# Designing a nanobody against ribosomal protein bL12

An arginine projects from a helix of the target, the bacterial large ribosomal subunit protein bL12, amid lysines and exposed hydrophobic side chains. The binder facing it is a 124-residue nanobody. Every structure and outcome here is a computed prediction, with no measured affinity behind it.

Target: MSEEKKEKSKVKEKEKTAGKSKSIDEILSAIEKMTVLELSELVKAIKEKFEVSAEAISVAASVTGGGAVSSQGGAAEEEKTEFDVQLKSAGAKKIQVIKIVRSMTSLGLKEAKELVDKAPNMIKEKVSKEEAENIKKQLEEAGAEVEIK

Starting nanobody: DVQLVESGGGLVQPGGSLRLSCAYSGSESNFEMVDWYRQAPGKERELVAGIFRIYSTGADSTNYADSVKGRFTISRDSAKNTVYLQMNSLKPEDTAVYYCNANLVYTDDFDQYWGQGTQVTVSS

The two are predicted to dock like this:
Amino acid sequence: MSEEKKEKSKVKEKEKTAGKSKSIDEILSAIEKMTVLELSELVKAIKEKFEVSAEAISVAASVTGGGAVSSQGGAAEEEKTEFDVQLKSAGAKKIQVIKIVRSMTSLGLKEAKELVDKAPNMIKEKVSKEEAENIKKQLEEAGAEVEIK
Amino acid sequence: DVQLVESGGGLVQPGGSLRLSCAYSGSESNFEMVDWYRQAPGKERELVAGIFRIYSTGADSTNYADSVKGRFTISRDSAKNTVYLQMNSLKPEDTAVYYCNANLVYTDDFDQYWGQGTQVTVSS
Repeated sequence: MSEEKKEKSKVKEKEKTAGKSKSIDEILSAIEKMTVLELSELVKAIKEKFEVSAEAISVAASVTGGGAVSSQGGAAEEEKTEFDVQLKSAGAKKIQVIKIVRSMTSLGLKEAKELVDKAPNMIKEKVSKEEAENIKKQLEEAGAEVEIK
Repeated sequence: DVQLVESGGGLVQPGGSLRLSCAYSGSESNFEMVDWYRQAPGKERELVAGIFRIYSTGADSTNYADSVKGRFTISRDSAKNTVYLQMNSLKPEDTAVYYCNANLVYTDDFDQYWGQGTQVTVSS
């Protein structure tokens, strides 16, 4: 039983990855031809690669997680027409914070000092978004910690 | 020491105007916060208006009691060490003794000084 010693089939065609393609169109075409299963595998590989850079992903996830506004498209922001400003902490410059609080309220010195001393406390209620952000900016410049609700 | 001299009170008809002055002098004359208070007979002393320096702007800021907003204006002339309260559209309810309250601000504390008061009477 003597067969030809002709071996065939060595499928060692290409061991080397093609490297990075600069053609985004080729990548998009490949993705469009993928099945849903193959696309899911790609997404998993990307997630594993980005997990190596946890610090960047954590920051992005925090920002993305804070994007609850997108759940209703762009209209959610306009439905909220009144905002509240809470002083969370006066910081190191309490006297300056007291002055700023007085500038935006009808409080006397004693009442403003008590409000600041009792932080966290509400400073203004039912103001526009623009006014709330201006208040927050002024107080944060004095070193206070402020939250718009 | 510190002296506060209030002036400009008097009798005026409803709808009239008065201008109160609070002049301060003494060894310390750079007051960061100066307020006007008033006390009607049988009532507690209440804030009318305040003027105070906020460092971030380098200018004076003000606040007012809701009952006087749009009618009263507080201002300061730093060259004269004087704070003014311009009172327009006066009402009988504005009748009170008006007090100047000046505050020296330190790093972690402040000292308050009070004038003797000036009578304002709004009567037909």

Numbering is sequential along each chain, with no antibody scheme. That arginine, target Arg102, initially meets binder Asp35 in CDR1, Phe52 in CDR2 and Asn63 in the framework, while CDR3 covers target Ile95 and Leu109. Each step mutates the baseline, the best design so far.

Step 1. The binder takes phenylalanine in place of Met33, which touches target Lys99 and Leu109, and leucine in place of Val105, which touches target Ile95. Relative to the baseline, the pair makes a better predicted binder and is kept. Phe33 additionally reaches target Ile98 and Arg102, while Leu105 keeps its partner. The ring plausibly fills this patch more completely, though either mutation could contribute.

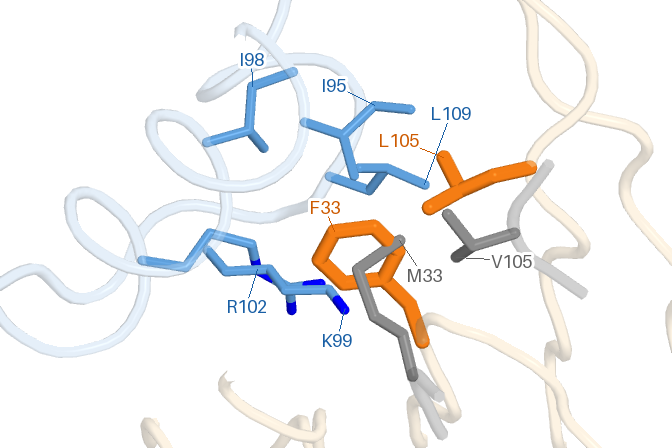
Phenylalanine in place of Met33 and leucine in place of Val105 (old gray, new orange), with target Ile95, Ile98, Lys99, Arg102 and Leu109 (blue). Dashes in these pictures mark polar contacts in a single prediction; the text goes by what most predictions agree on, which may be fewer bonds.

Step 2. CDR2 receives tyrosine in place of Phe52, which lies against target Lys99, Arg102 and Ser103, and isoleucine in place of Tyr55, which rests on target Gln96. These mutations appear to impair predicted binding and are dropped. Tyr52 adds hydrogen bonds to the target backbone, but Ile55 only grazes the surface and binder Ile54 leaves target Lys99. Lost packing may outweigh the new bonds.

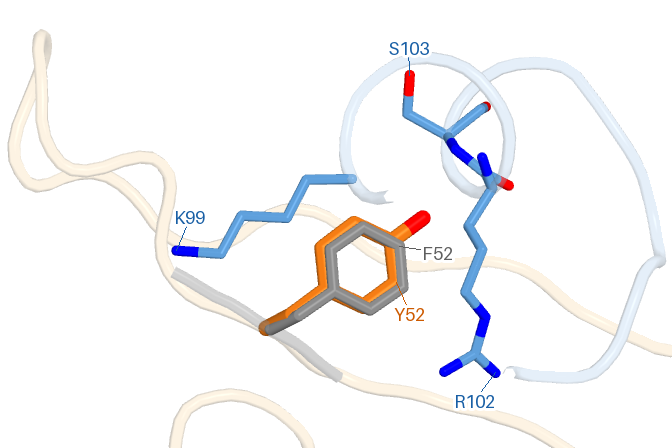
Tyrosine in place of Phe52, with target Lys99, Arg102 and Ser103.

Step 3. The binder takes aspartate in place of Glu32, glutamate in place of Tyr55, arginine in place of Thr57 and glycine in place of Asp109. Glu32 pairs with target Lys99, Tyr55 touches target Gln96, and the others lack steady contacts. Predicted binding is better than the baseline's, so all four carry forward. Asp32 preserves the salt bridge, Glu55 forms another with target Lys93, Arg57 hydrogen-bonds to target Gln138, and Gly109 brushes target Lys113. An acid facing a lysine probably helps, but no mutation is isolated.

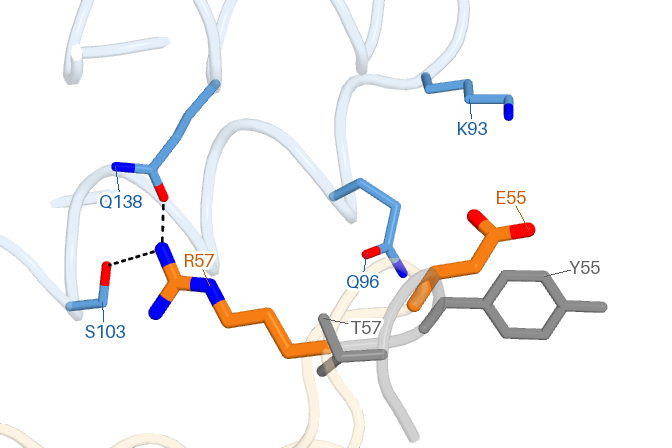
Glutamate in place of Tyr55 and arginine in place of Thr57, with target Lys93, Gln96, Ser103 and Gln138.

Step 4. Glutamate goes in place of binder Asp35, the salt-bridge partner of target Arg102, and isoleucine in place of Thr107, whose backbone hydrogen-bonds to target Lys94. The result is a far poorer predicted binder than the baseline. Glu35 keeps the bridge, but the nanobody shifts and Ile107 bonds to target Lys113 instead. The longer acid may not fit the original spacing.

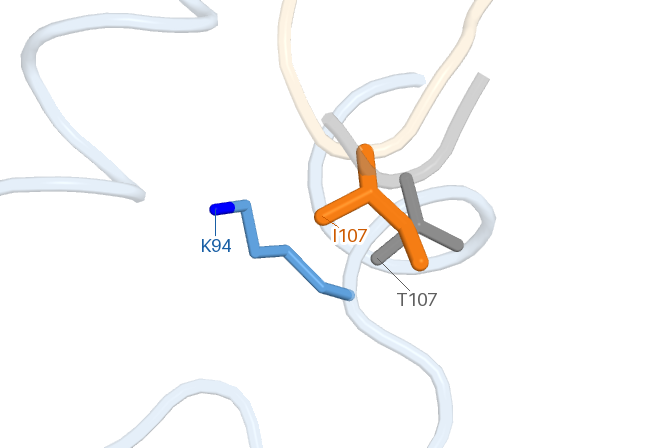
Isoleucine in place of Thr107, with target Lys94.

Step 5. The binder takes glutamine in place of Phe33, which covers target Lys99, Arg102 and Leu109, and arginine in place of Asn103, which also touches that leucine. The pair appears to weaken modelled binding. Gln33 hydrogen-bonds to target Arg102 but gives up Lys99. Binder Arg103 keeps its contact, while CDR3 loses packing against target Lys113. Both losing the ring and adding positive charge near a basic surface could hurt.

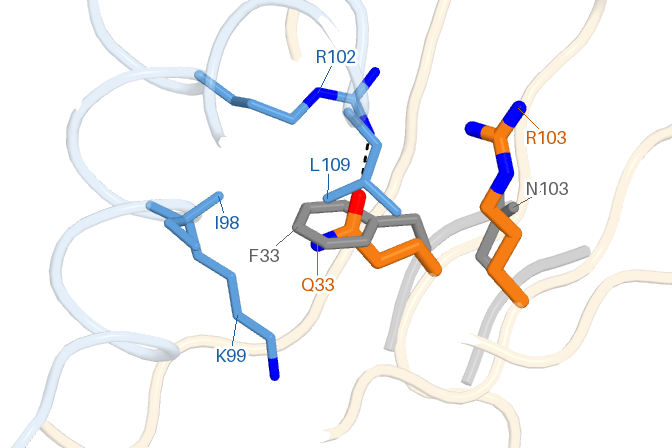
Glutamine in place of Phe33 and arginine in place of Asn103, with target Ile98, Lys99, Arg102 and Leu109.

Step 6. Leucine goes in place of each of binder Phe33, Phe52 and Tyr106, and serine in place of Asn103. Both phenylalanines touch target Lys99 and Arg102, Tyr106 grazes target Ile95, and Asn103 meets target Leu109. Computed binding is far worse than the baseline's. Leu33 loses the lysine, Leu52 loses the arginine, and binder Ser103 and Leu106 make only glancing contact. Leucine probably cannot reproduce the flat faces that rings offer these long side chains.

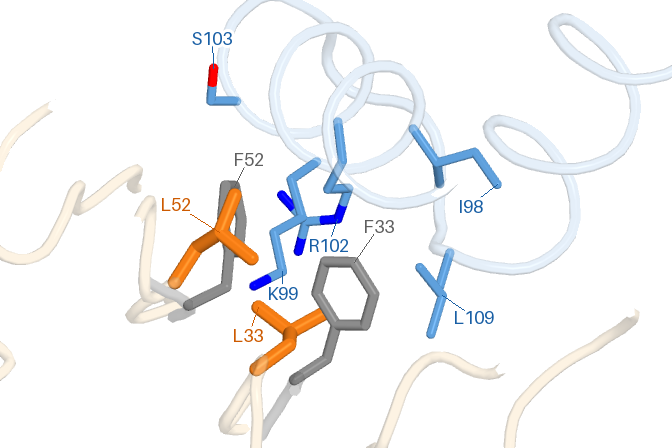
Leucine in place of Phe33 and Phe52, with target Ile98, Lys99, Arg102, Ser103 and Leu109.

Step 7. The binder takes leucine in place of Phe52, beside target Arg102, and tyrosine in place of Phe110, which lies on target Leu109 and Lys113. Relative to the baseline, this makes a much poorer predicted binder. Tyr110 retains both partners, whereas Leu52 again loses the arginine and binder Glu55 loses its salt bridge. That points toward position 52, without proving it responsible.

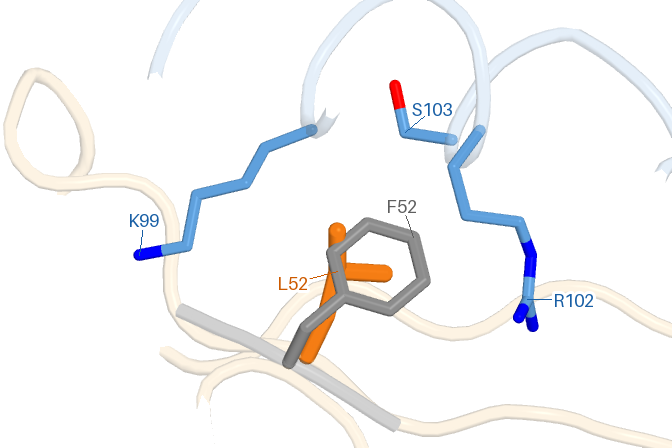
Leucine in place of Phe52, with target Lys99, Arg102 and Ser103.

Step 8. Glutamate goes in place of binder Phe33, over target Lys99, Arg102 and Leu109, and aspartate in place of Glu55, which engages target Lys93 and Gln96. The mutations appear to impair predicted binding. Glu33 trades its packing for a salt bridge to target Arg102, and Asp55 holds no steady contact. Complementary charge alone seems insufficient when packing and reach are sacrificed.

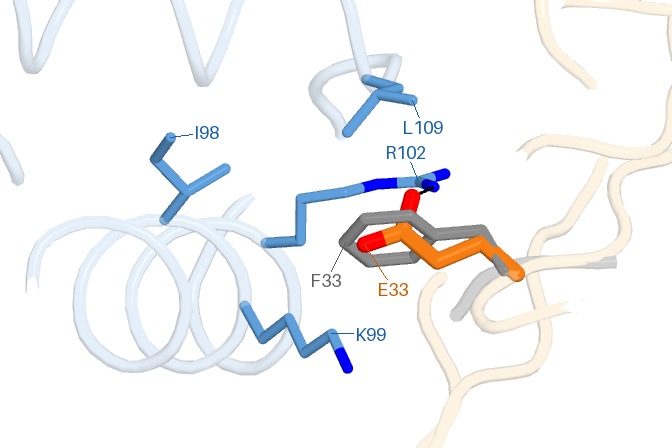
Glutamate in place of Phe33, with target Ile98, Lys99, Arg102 and Leu109.

Step 9. The binder takes leucine in place of both Asp35, paired with target Arg102, and Phe110, against target Leu109 and Lys113. Predicted binding falls far below the baseline's. No reliable bound arrangement emerges, so new contacts cannot be read. Leucine cannot form a salt bridge, making an uncompensated arginine one possible cause.

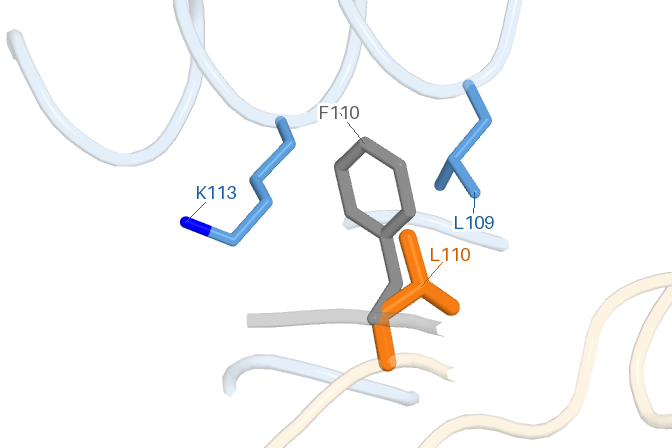
Leucine in place of Phe110, laid onto the earlier pose, with target Leu109 and Lys113.

Step 10. The binder receives glutamate in place of Asp35, arginine in place of Glu55, tyrosine in place of Arg57 and isoleucine in place of Phe110. Their old target partners include Arg102, Lys93, Gln138 and Leu109, respectively. Together the mutations make a far poorer predicted binder than the baseline. Its placement is too uncertain to interpret, although repulsion between binder Arg55 and target Lys93 is chemically plausible.

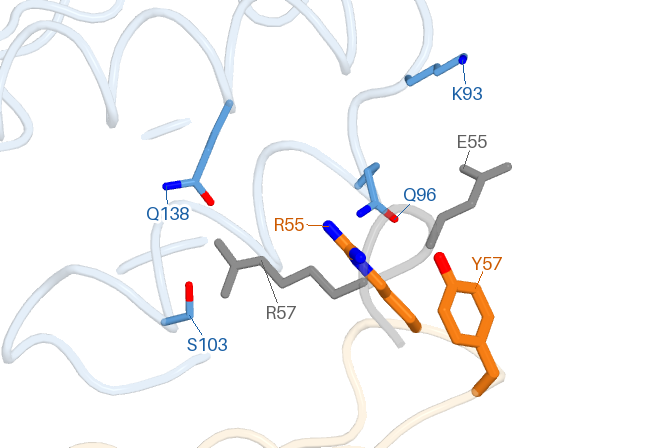
Arginine in place of Glu55 and tyrosine in place of Arg57, with target Lys93, Gln96, Ser103 and Gln138.

Step 11. CDR2 takes phenylalanine in place of Gly50, which just reaches target Arg102, and aspartate in place of Glu55, the partner of target Lys93. This appears to weaken computed binding. Phe50 settles against target Arg102 and Ser103, but binder Phe52 loses target Lys99 and Arg102, and Asp55 again finds no steady partner. The new ring may displace the existing one, and the acid seems too short.

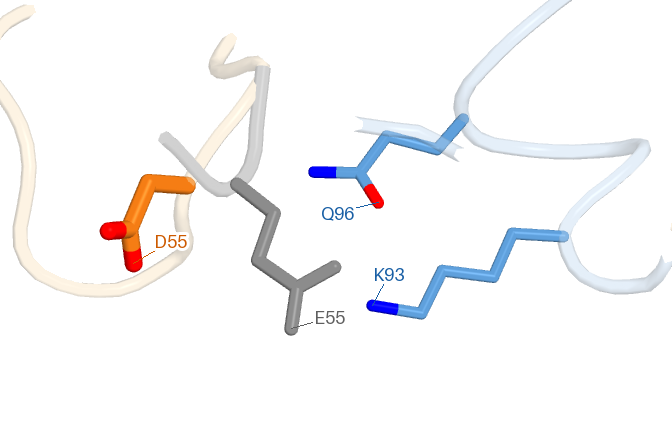
Aspartate in place of Glu55, with target Lys93 and Gln96.

Step 12. Serine goes in place of binder Asp35, paired with target Arg102, and isoleucine in place of Thr107, bonded to target Lys94. Modelled binding is worse than the baseline's. Ile107 preserves the backbone bond, while Ser35 offers the arginine only a neutral hydrogen bond. The missing charge is the likelier cause.

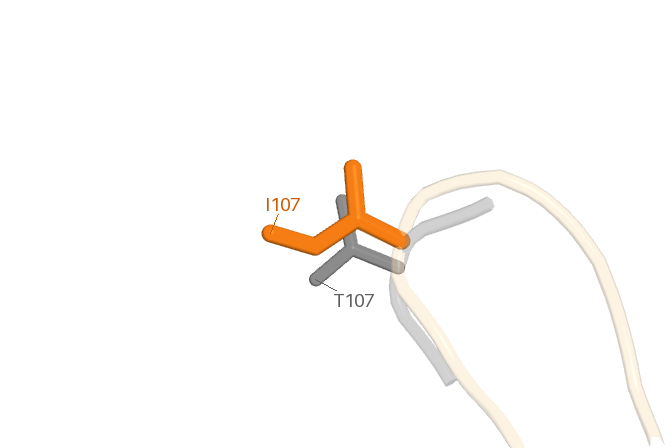
Isoleucine in place of Thr107, with no target residue near enough to draw.

Step 13. The binder takes histidine in place of Gly50 and leucine in place of Tyr106, which lightly touch target Arg102 and Ile95, respectively. Relative to the baseline, the pair makes a much poorer predicted binder. There is no trustworthy pose to explain this, but crowding near the arginine would be consistent with step 11.

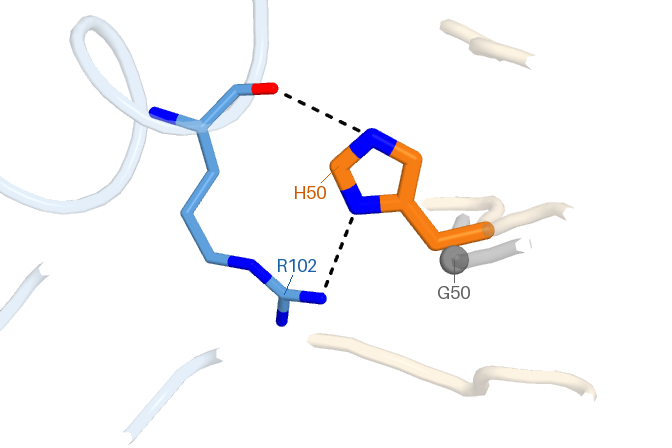
Histidine in place of Gly50, with target Arg102.

Step 14. Glycine goes in place of binder Ser56, which has no steady contact, and tyrosine in place of Phe110, against target Leu109 and Lys113. The mutations appear to improve predicted binding, and both join the baseline. Tyr110 keeps the same partners and Gly56 gains none, so the contacts do not explain the gain. Tyrosine's acceptability here does strengthen the suspicion of Leu52 in step 7.

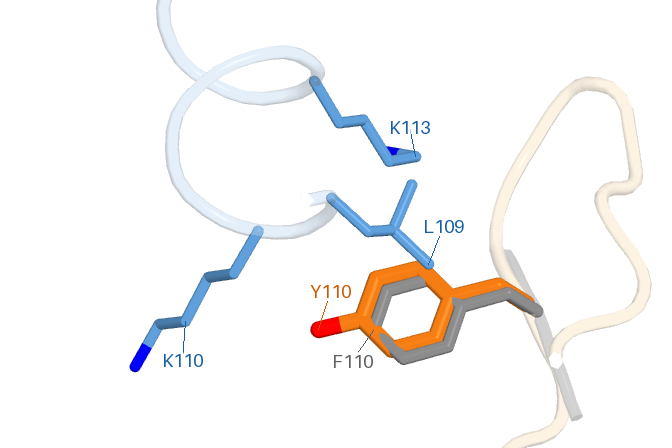
Tyrosine in place of Phe110, with target Leu109, Lys110 and Lys113.

Step 15. The binder takes tryptophan in place of Phe33, isoleucine in place of Leu105, phenylalanine in place of Tyr110 and valine in place of Gln112. All four old residues touch target Leu109, Gln112 only faintly, and Phe33 also covers target Ile98, Lys99 and Arg102. Predicted binding is far worse than the baseline's. Trp33 loses the arginine, Ile105 retains only target Ile95, Phe110 keeps its partners, and Val112 has no steady contact. The larger ring and altered branching may both fit poorly.

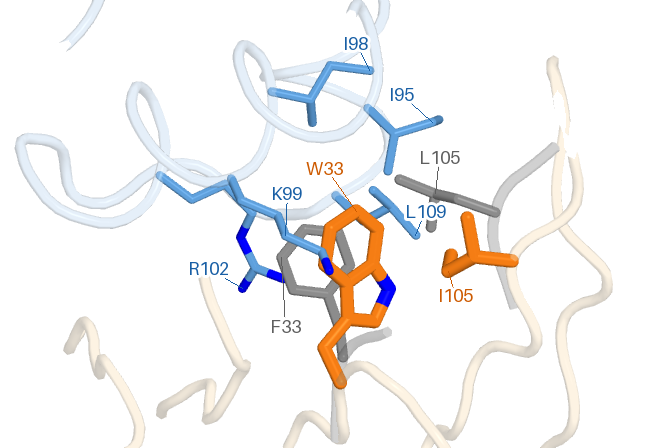
Tryptophan in place of Phe33 and isoleucine in place of Leu105, with target Ile95, Ile98, Lys99, Arg102 and Leu109.

The best design combines the mutations of steps 1, 3 and 14. It is predicted to bind far better than the starting nanobody, with a confidently modelled interface.

Final nanobody: DVQLVESGGGLVQPGGSLRLSCAYSGSESNFDFVDWYRQAPGKERELVAGIFRIEGRGADSTNYADSVKGRFTISRDSAKNTVYLQMNSLKPEDTAVYYCNANLLYTDGYDQYWGQGTQVTVSS

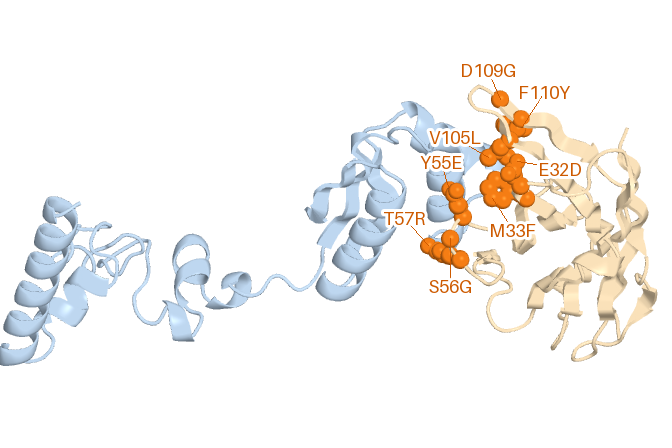
The final complex, with the target pale blue, the binder pale orange and side chains that differ from the start as orange spheres.

The predictions favor a binder that surrounds target Arg102 with a short acid at position 35 and phenylalanines at 33 and 52, leaving glycine at 50. They favor acids that reach the target's lysines, with binder Asp32 meeting target Lys99 and the longer Glu55 meeting target Lys93. In CDR3, leucine at 105 and an aromatic ring at 110 together cover target Ile95, Ile98 and Leu109. Binder Arg57 hydrogen-bonds to target Gln138, while framework Asn63, Tyr64, Asp66 and Lys69, never mutated here, bond to the target loop around Ser106.

Because mutations always come in groups, each preference is an inference. With that caution, the predictions argue against replacing binder Asp35 or either central phenylalanine, adding bulk at 50, shortening or reversing the charge of Glu55, and trading close packing for an extra polar bond.